Scientist: What surface does this antibody cover on the MerR family transcriptional regulator from Burkholderiales? The chain may be only one domain of it.

Colleague: It covers a patch made of helices and the loops joining them, where oily side chains lie beside charged ones and exposed backbone. Structures and binding labels alike are computed, not measured: the labels rest on how well each predicted interface scores.

Scientist: Here are the sequences, with residues numbered straight along each chain.
Target: MERTAIAIPLWLSDADTDGWLDRTELARACQVGPEFIDALISEGLLEPALAEPDWRFGSAEIARVQRITRLRRDFEASMPSLALMLDLLDEIDQLRAQLRRVHVCQESPAAP
Starting antibody, VH and VL: VH: EVQLVESGGGLVQPGGSLRLSCAASGFTISDWHIHWVRQAPGKGLEWVGLIYLGEDEIIYDPKFQDRATISADNSKNTAYLQMNSLRAEDTAVYYCARNSFLRLGYWGQGTLVTVSS VL: DIQMTQSPSSLSASVGDRVTITCRASRDIRYLLNWYQQKPGKAPKVLIYYAERLEEGVPSRFSGSGSGTDYTLTISSLQPEDFATYYCLQGADAPITFGQGTKVEIK

Modelled complex:
């Protein structure tokens, strides 16, 4: 399957912590209604980078919403299905990170 | 602080190849999107593509995809643009740029590639 | 590809004038528009991102506005150092595309 999440990720990196969008801006950027953002937060699928005085969403949160909208579009997924998919994907990411640490630890440099 | 320096430009014959370098300092190149943008003399800006090593992501403008290769070397903190089958219309100043939040916030000074016989 | 049509291609104005440059996208770009300034022999420099946000260090005489497909850069009181070419950029869809540029000459 060709990747179709090319529109917004071009400017989003995890190291970029200095910018944010508010709720309305996030919804616009991700082509969703603001009420969908509310639902994601209510379901625990999204957590704003800052909650006070107003919600603020940085690069990581924007990327997460984009991932969610892709899953919803590609699978026509309900909110409970999205929650399950995101939990599974997060676990896969954790397991892959653990495997990279194990692989690094098992690699031995040539003895001097 | 954040700095990008392109190199590797020069005179090349049509049909030739060239590899441009984008040396980064003040940040780790794999954590950011590095873009290549070019500008023919007296003309506008044209996006070539990007690399983001953190997600193993390389994207090209389709116009260049068959003859451009973008890569990076983390150990040298450097990104590269390889151009093959060069033509006269590839004569341009080539810039690398790093993203900031929703923009290209940092640019190198550019390196000139001239394609002529 | 999203086509960006920038107008005018060039203009001349006096110091102190209000200058307006427009960009039209072939599709809705959802505020994902930048404005760049480029002086001869230099790399572009971002002025405005997300259609209306001023880059740090950019004078407040620069402002951006617009929505959907239509966006505007305004220089409220033109200064001698504003002689440059201005480009819009959309980042809503790959490939990233620029407007053709607007050359601003100061009399």
């Amino acid at each position: 399957m060709e990747r179709t999440a090319i529109a917004i990720p071009l400017w989003l990196s995890d190291a970029d912590t200095d910018g944010w969008l508010d709720r309305t801006e996030l919804a616009r950027a991700c082509q969703v209604g603001p009420e969908f953002i509310d639902a994601l937060i209510s379901e625990g699928l999204l957590e704003p980078a800052l909650a006070e005085p107003d919600w603020r969403f940085g690069s990581a949160e924007i990327a997460r919403v984009q991932r969610i909208t892709r899953l919803r579009r590609d699978f026509e997924a309900s909110m409970p299905s999205l929650a399950l998919m995101l939990d599974l994907l997060d676990e896969i990411d954790q397991l892959r990170a653990q495997l990279r640490r194990v692989h690094v630890c098992q690699e031995s440099p040539a003895a001097p | 602080e954040v700095q990008l320096v392109e190199s590797g430009g020069g005179l090349v014959q049509p049909g030739g190849s060239l590899r441009l370098s984008c040396a980064a300092s003040g940040f780790t190149i794999s954590d950011w999107h590095i873009h290549w943008v070019r500008q023919a003399p007296g003309k506008g800006l044209e996006w070539v593509g990007l690399i983001y090593l953190g997600e193993d992501e390389i994207i090209y403008d389709p116009k260049f995809q068959d003859r451009a290769t973008i890569s990076a070397d983390n150990s040298k903190n450097t990104a590269y643009l390889q151009m093959n089958s060069l033509r006269a219309e590839d004569t341009a100043v080539y810039y690398c740029a790093r993203n900031s939040f929703l923009r290209l916030g940092y640019w190198g000074q550019g390196t000139l590639v001239t394609v002529s016989s | 590809d999203i086509q960006m049509t920038q107008s005018p291609s060039s203009l001349s104005a006096s110091v102190g004038d209000r200058v307006t440059i427009t960009c039209r996208a072939s599709r809705d770009i959802r505020y994902l528009l930048n404005w760049y300034q480029q002086k001869p022999g230099k790399a572009p420099k971002v002025l405005i991102y997300y259609a209306e946000r001023l880059e740090e260090g950019v004078p407040s005489r620069f402002s951006g506005s617009g929505s959907g497909t239509d966006y505007t850069l305004t220089i409220s009181s033109l200064q001698p150092e504003d002689f440059a070419t201005y480009y819009c950029l959309q980042g809503a869809d790959a490939p990233i595309t620029f407007g053709q540029g607007t050359k601003v000459e100061i009399k």

Scientist: The first variant has three VL mutations: tyrosine 31 to serine and leucine 32 to asparagine in CDR-L1, and alanine 92 to glycine in CDR-L3. How does it fare?

Colleague: Predicted binding is reduced, so the starting design remains the current lead. There, VL Tyr31 lies against the target's Arg28 and Leu32 against Ile8. Ser31 keeps only a slight contact, while Asn32 and Gly92 have no steady one. VL Tyr50 also loses its hydrogen bond to Arg28. Smaller or more polar side chains probably cover this surface less well, but the three effects can't be separated.

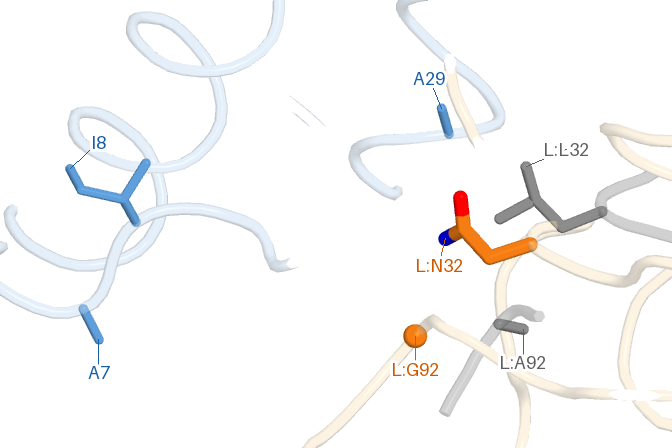
VL leucine 32 to asparagine and alanine 92 to glycine, near target Ala7, Ile8 and Ala29; old side chains are gray, new ones orange and target residues blue. Each close-up shows one of several predicted models, with close polar atoms joined by dashes; a bond that most other predictions lack is treated as absent in the text.

Scientist: Next, VH phenylalanine 101 to valine in CDR-H3, with VL leucine 89 to phenylalanine in CDR-L3?

Colleague: Computed binding goes down sharply, and the lead stands. VH Phe101 sits among the target's Gly19, Trp20, Leu21 and Ile62, and its backbone hydrogen-bonds to Asp16. VL Leu89 rests on Trp11. The model can't place the variant reliably, so its new contacts are unknown. Valine is smaller than phenylalanine and may fill that space poorly.

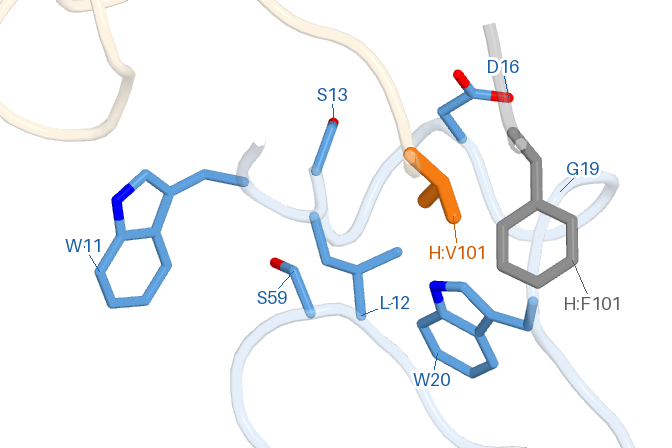
VH phenylalanine 101 to valine, with target Trp11, Asp16, Gly19 and Trp20 among the residues drawn.

Scientist: What about three in VL: arginine 53 to aspartate in CDR-L2, and glycine 91 to phenylalanine and alanine 94 to arginine in CDR-L3?

Colleague: This is expected to hurt badly, and the lead is kept. VL Arg53 pairs with the target's Glu25 in a salt bridge and hydrogen-bonds to the backbone of Trp20. Gly91 and Ala94 make only light contacts. No dependable pose emerges for the variant. An aspartate facing Glu25 would likely repel it, though the two bulkier side chains may also contribute.

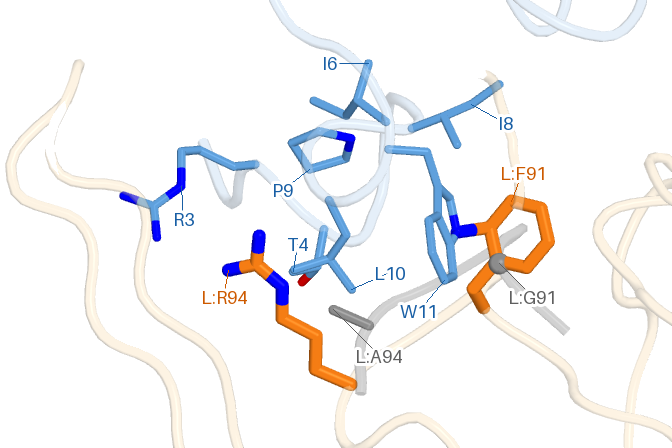
VL alanine 94 to arginine and glycine 91 to phenylalanine, with target Ile6, Ile8, Leu10 and Trp11 among the residues drawn.

Scientist: And VH tryptophan 32 to tyrosine and histidine 33 to phenylalanine, both in CDR-H1, plus VL arginine 30 to phenylalanine in CDR-L1?

Colleague: Predicted binding is reduced, though not drastically; the lead doesn't change. Tyr32 still covers the target's Ala15 and Asp16, and adds a hydrogen bond to Ala15's backbone. Phe33 touches Leu10, Trp11 and Leu12 but loses His33's hydrogen bond to the backbone of Pro9. VL Phe30 still lies on Arg28 and Gln31, without Arg30's hydrogen bond to the backbone of Ala29. Those lost polar contacts may outweigh the gain.

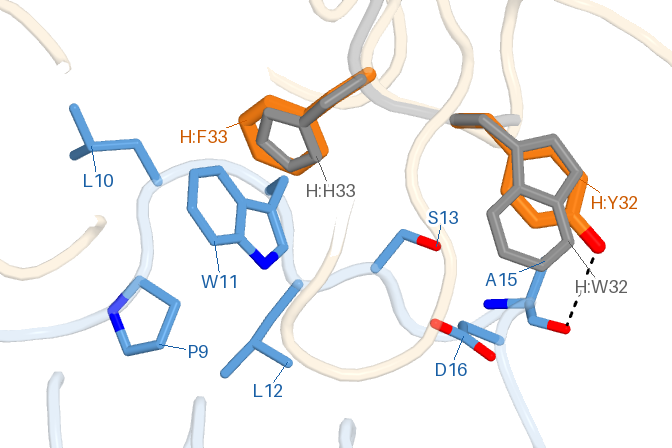
VH histidine 33 to phenylalanine and tryptophan 32 to tyrosine, with target Pro9, Leu10, Ala15 and Asp16 among the residues drawn.

Scientist: Does VH phenylalanine 101 to isoleucine, with VL glutamine 90 to leucine in CDR-L3, do anything useful?

Colleague: Computed binding drops steeply, so neither mutation is carried forward. Isoleucine lacks the aromatic ring that phenylalanine places among Gly19, Trp20, Leu21 and Ile62, which may matter here. VL Gln90 has only a light contact with the target's Trp11. The variant's pose is too uncertain to show what replaces these contacts.

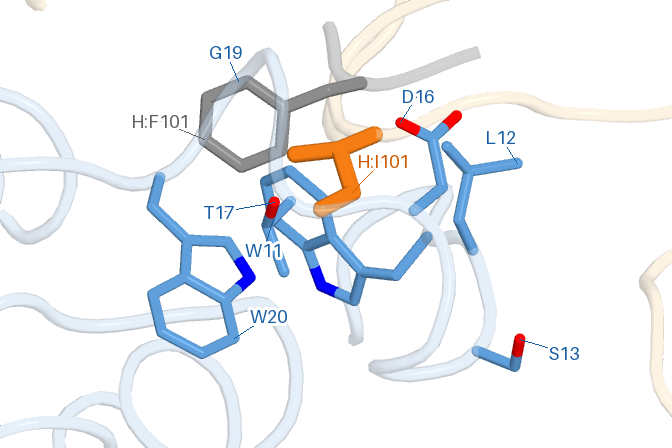
VH phenylalanine 101 to isoleucine, with target Trp11, Asp16, Gly19 and Trp20 among the residues drawn.

Scientist: Now three more in VL: leucine 32 to methionine, tyrosine 50 to tryptophan and arginine 53 to glutamate?

Colleague: The variant is predicted to bind far worse, leaving the lead in place. Tyr50, in CDR-L2, lies on the target's Leu21 and Glu25 and hydrogen-bonds to Arg28 and to Glu25's backbone. Leu32 covers Ile8. With no trustworthy pose, their fate is unclear, but glutamate 53 would put a negative charge where Arg53 pairs with Glu25, a likely source of repulsion.

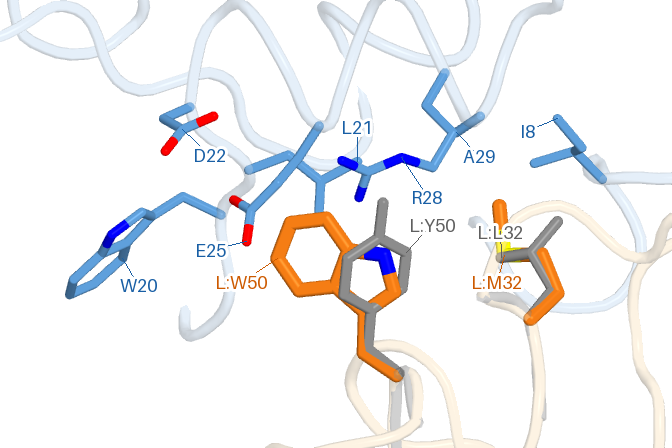
VL tyrosine 50 to tryptophan and leucine 32 to methionine, laid onto the earlier design's pose, with target Ile8, Leu21, Glu25 and Arg28 among the residues drawn.

Scientist: What if VH has tyrosine 52 to tryptophan in CDR-H2 and leucine 102 to tryptophan in CDR-H3, and VL has arginine 30 to valine?

Colleague: That is expected to hurt a great deal, and the lead holds. VH Tyr52 touches the target's Ser13 and hydrogen-bonds to the backbone of Asp14, while Leu102 lies on Trp11. The variant's interface can't be modelled with confidence. Valine 30 can't replace the hydrogen bond from Arg30's side chain, one plausible part of the loss.

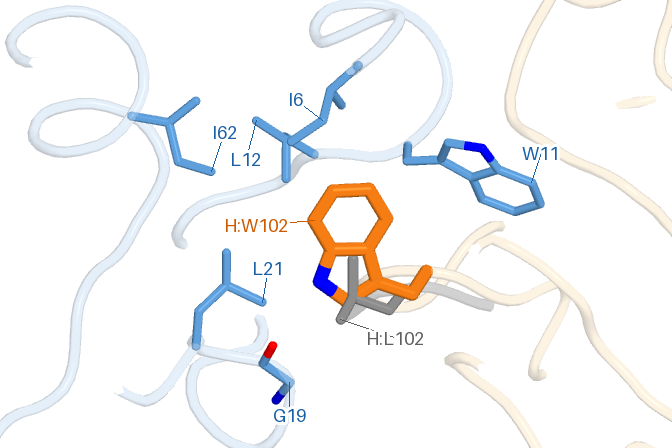
VH leucine 102 to tryptophan, with target Trp11, Leu12, Leu21 and Ile62 among the residues drawn.

Scientist: Next come VH serine 100 to lysine in CDR-H3, VL tyrosine 31 to aspartate and VL aspartate 93 to glutamate in CDR-L3. Which way does this go?

Colleague: Predicted binding is improved, and all three mutations enter the current lead. VL Asp31 forms a salt bridge with the target's Arg28, as does VL Asp28 nearby, although Tyr50 loses its hydrogen bonds. Glu93 now rests on Ala5. VH Lys100 adds a light contact with Asp18 to those with Trp11 and Asp16. Opposite charges probably help, but the credit is shared.

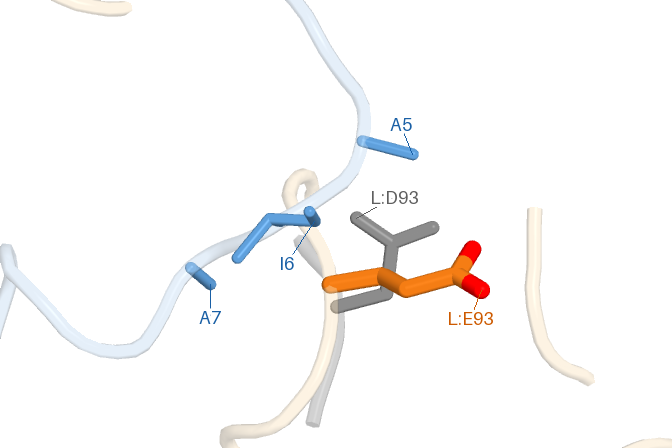
VL aspartate 93 to glutamate, near target Ala5, Ile6 and Ala7.

Scientist: On that lead, how about VH arginine 103 to glycine in CDR-H3, with VL arginine 30 to phenylalanine and alanine 94 to threonine?

Colleague: Computed binding falls heavily, so the new lead stays. VH Arg103 makes a salt bridge with the target's Asp18; Gly103 has only a slight contact with Trp11. VL Phe30 keeps Gln31 but loses Arg30's hydrogen bonds to the backbones of Arg28 and Ala29. Thr94 touches Leu10 only lightly. Losing two positive charges probably costs more than phenylalanine's oily surface returns.

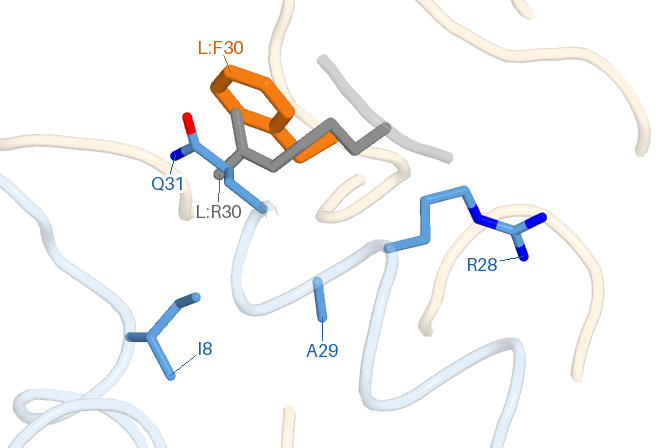
VL arginine 30 to phenylalanine, near target Ile8, Arg28, Ala29 and Gln31.

Scientist: Does VH leucine 102 to proline work alongside VL aspartate 31 back to tyrosine and alanine 92 to tyrosine?

Colleague: No, predicted binding is much reduced, and the lead is unchanged. Tyrosine 31 would give up the salt bridge with Arg28. It is also the starting residue, so it seems unlikely to explain so large a drop alone. VH Leu102 lies on the target's Trp11, and VL Ala92 has light contacts with Ile6, Ala7 and Ile8. The uncertain pose doesn't show which change matters most.

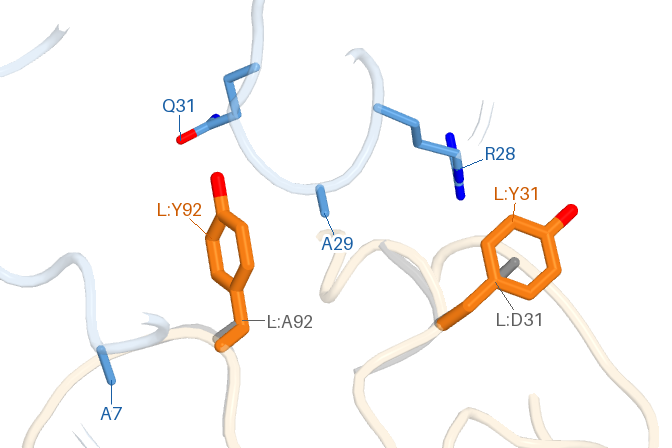
VL alanine 92 to tyrosine and aspartate 31 to tyrosine, laid onto the earlier design's pose, near target Ala7, Arg28, Ala29 and Gln31.

Scientist: Could a larger ring suit position 101? This variant has VH phenylalanine 101 to tryptophan and leucine 102 to valine, with VL glycine 91 to threonine.

Colleague: It is expected to hurt severely, and nothing is adopted. In this lead, Phe101 also touches the target's Leu12 and Asp18. Tryptophan may be too large for a space that phenylalanine fills, while valine 102 offers less oily surface to Trp11. VL Gly91 has only light contacts. Again, no reliable pose separates the three.

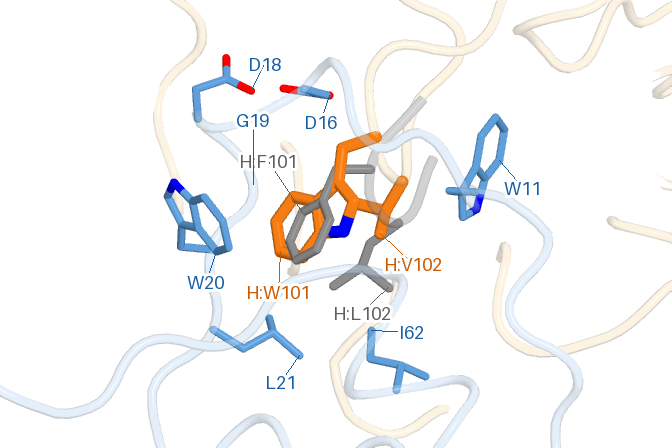
VH phenylalanine 101 to tryptophan and leucine 102 to valine, with target Trp11, Asp18, Trp20 and Ile62 among the residues drawn.

Scientist: And VH tryptophan 32 to isoleucine with leucine 104 to glycine in CDR-H3?

Colleague: Computed binding goes down by a wide margin; the lead survives. Trp32 covers the target's Ala15 and Asp16, and isoleucine is smaller, with no aromatic ring. Leu104 only grazes Trp11, but glycine has no side chain to do even that. Loss of contact surface is a reasonable guess, though the variant has no clear pose.

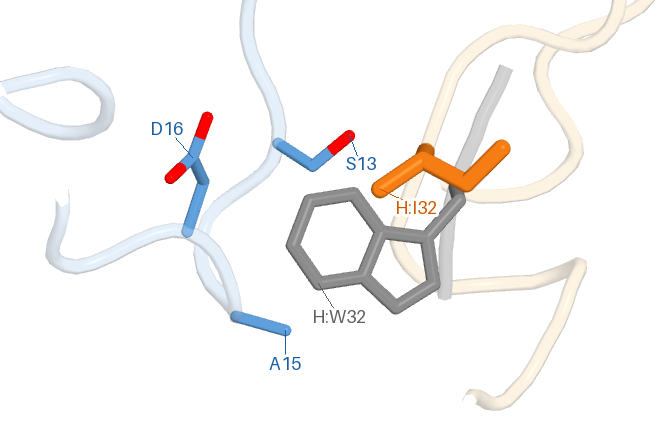
VH tryptophan 32 to isoleucine, laid onto the earlier design's pose, near target Ser13, Ala15 and Asp16.

Scientist: What follows from VH tyrosine 52 to serine, VL arginine 53 to methionine and VL alanine 92 to aspartate?

Colleague: A large loss of predicted binding, so the lead remains. Methionine is uncharged and can't keep Arg53's salt bridge with the target's Glu25, probably a real cost. VH Tyr52 now has only light contacts with Leu12, Ser13 and Asp14, and VL Ala92's are equally light. The new interface is not confidently modelled.

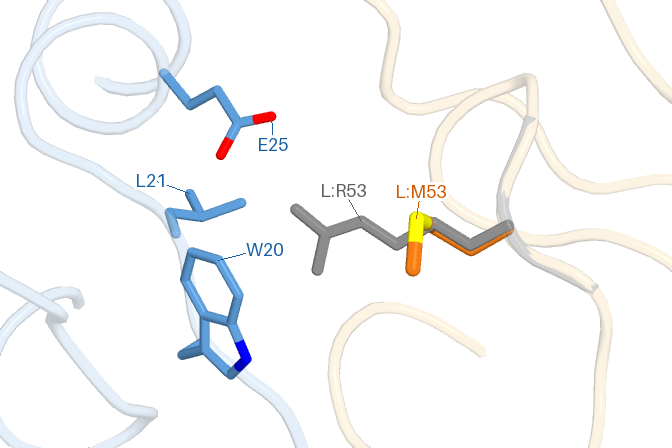
VL arginine 53 to methionine, laid onto the earlier design's pose, near target Trp20, Leu21 and Glu25.

Scientist: Then VH aspartate 31 to glutamate in CDR-H1, with VL tyrosine 50 to serine and arginine 53 to aspartate?

Colleague: Predicted binding is strongly reduced, and the lead is retained. Aspartate 53 again sets a negative charge against Glu25, and serine 50 is much smaller than the tyrosine lying on Leu21 and Glu25. VH Asp31 touches the target's Ala15, and its backbone hydrogen-bonds to Ser13. Glutamate keeps the charge but is longer; its own effect is hidden by the other two.

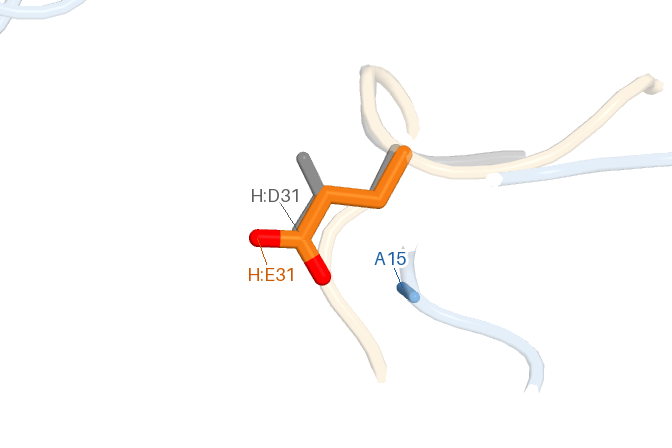
VH aspartate 31 to glutamate, laid onto the earlier design's pose, near target Ala15.

Scientist: How do VH leucine 102 to tyrosine and arginine 103 to tyrosine do with VL glutamate 93 to glutamine?

Colleague: They are expected to hurt badly together, so the lead is untouched. Tyrosine 103 lacks the positive charge that Arg103 pairs with the target's Asp18, a likely weakness. Leu102 rests on Trp11 and VL Glu93 on Ala5, but the model gives no firm view of their replacements.

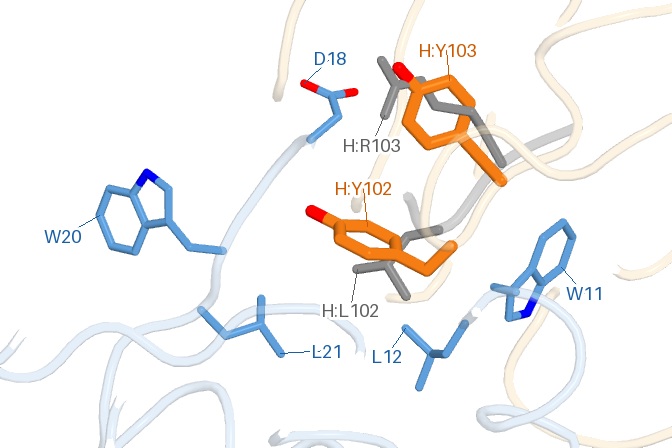
VH leucine 102 to tyrosine and arginine 103 to tyrosine, laid onto the earlier design's pose, with target Trp11, Asp18 and Trp20 among the residues drawn.

Scientist: What about VH glutamate 57 to arginine in CDR-H2, with VL aspartate 31 to glutamate?

Colleague: Computed binding goes up, and both mutations join the lead. VL Glu31 keeps the salt bridge with the target's Arg28 and also lies against it, perhaps because its side chain is longer. VL Ser67 loses a hydrogen bond to Arg28. VH Glu57 has no steady target contact; Arg57 gains light ones with Pro9 and Leu10. The two contributions can't be divided.

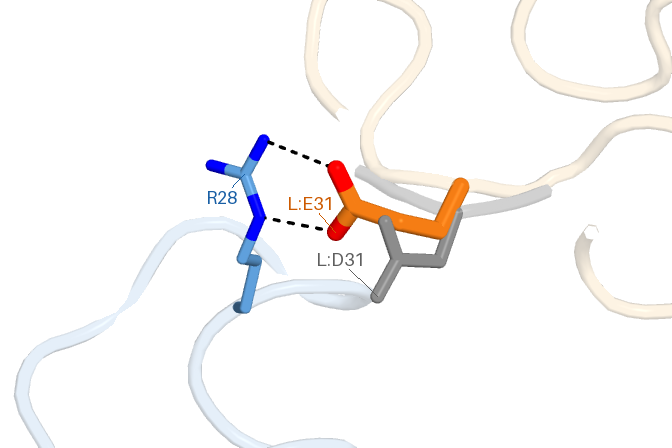
VL aspartate 31 to glutamate, near target Arg28.

Scientist: So which design is best overall?

Colleague: This last one. It differs from the start by lysine 100 and arginine 57 in VH, and glutamates 31 and 93 in VL. Its predicted interface is moderately confident.
Final antibody, VH and VL: VH: EVQLVESGGGLVQPGGSLRLSCAASGFTISDWHIHWVRQAPGKGLEWVGLIYLGEDRIIYDPKFQDRATISADNSKNTAYLQMNSLRAEDTAVYYCARNKFLRLGYWGQGTLVTVSS VL: DIQMTQSPSSLSASVGDRVTITCRASRDIRELLNWYQQKPGKAPKVLIYYAERLEEGVPSRFSGSGSGTDYTLTISSLQPEDFATYYCLQGAEAPITFGQGTKVEIK

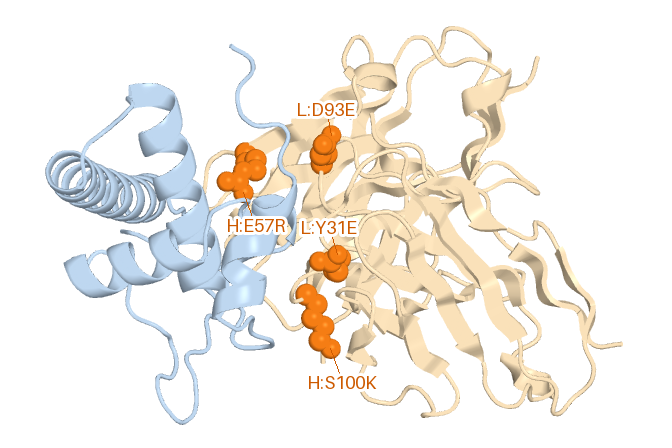
The whole final complex, target pale blue and binder pale orange, with side chains that differ from the start as orange spheres.

Scientist: What does this target want from a binder?

Colleague: The predictions favor an oily center with matched charges around it. In VH, keep phenylalanine at 101, among Leu12, Trp20, Leu21 and Ile62, and leucine at 102, against Trp11. Every replacement tried at either position, smaller or larger, comes with a large predicted loss. An aromatic residue at 32 suits Ala15 and Asp16, with tryptophan the safer choice.

Charge should oppose charge. VH Arg103 faces Asp18, VL Arg53 faces Glu25, and an acid at VL 31 faces Arg28, where glutamate is in the best design. Avoid acidic or uncharged side chains at VL 53. VL Arg30 also looks worth keeping for its hydrogen bonds to target backbone, as does VL Tyr50 for its cover over Leu21 and Glu25. Bulk at VL 91, 92 or 94 appears only in variants predicted to do much worse, so small residues are the cautious choice.

Most of these mutations were tried in groups, so each position's own share remains uncertain, and so does real binding.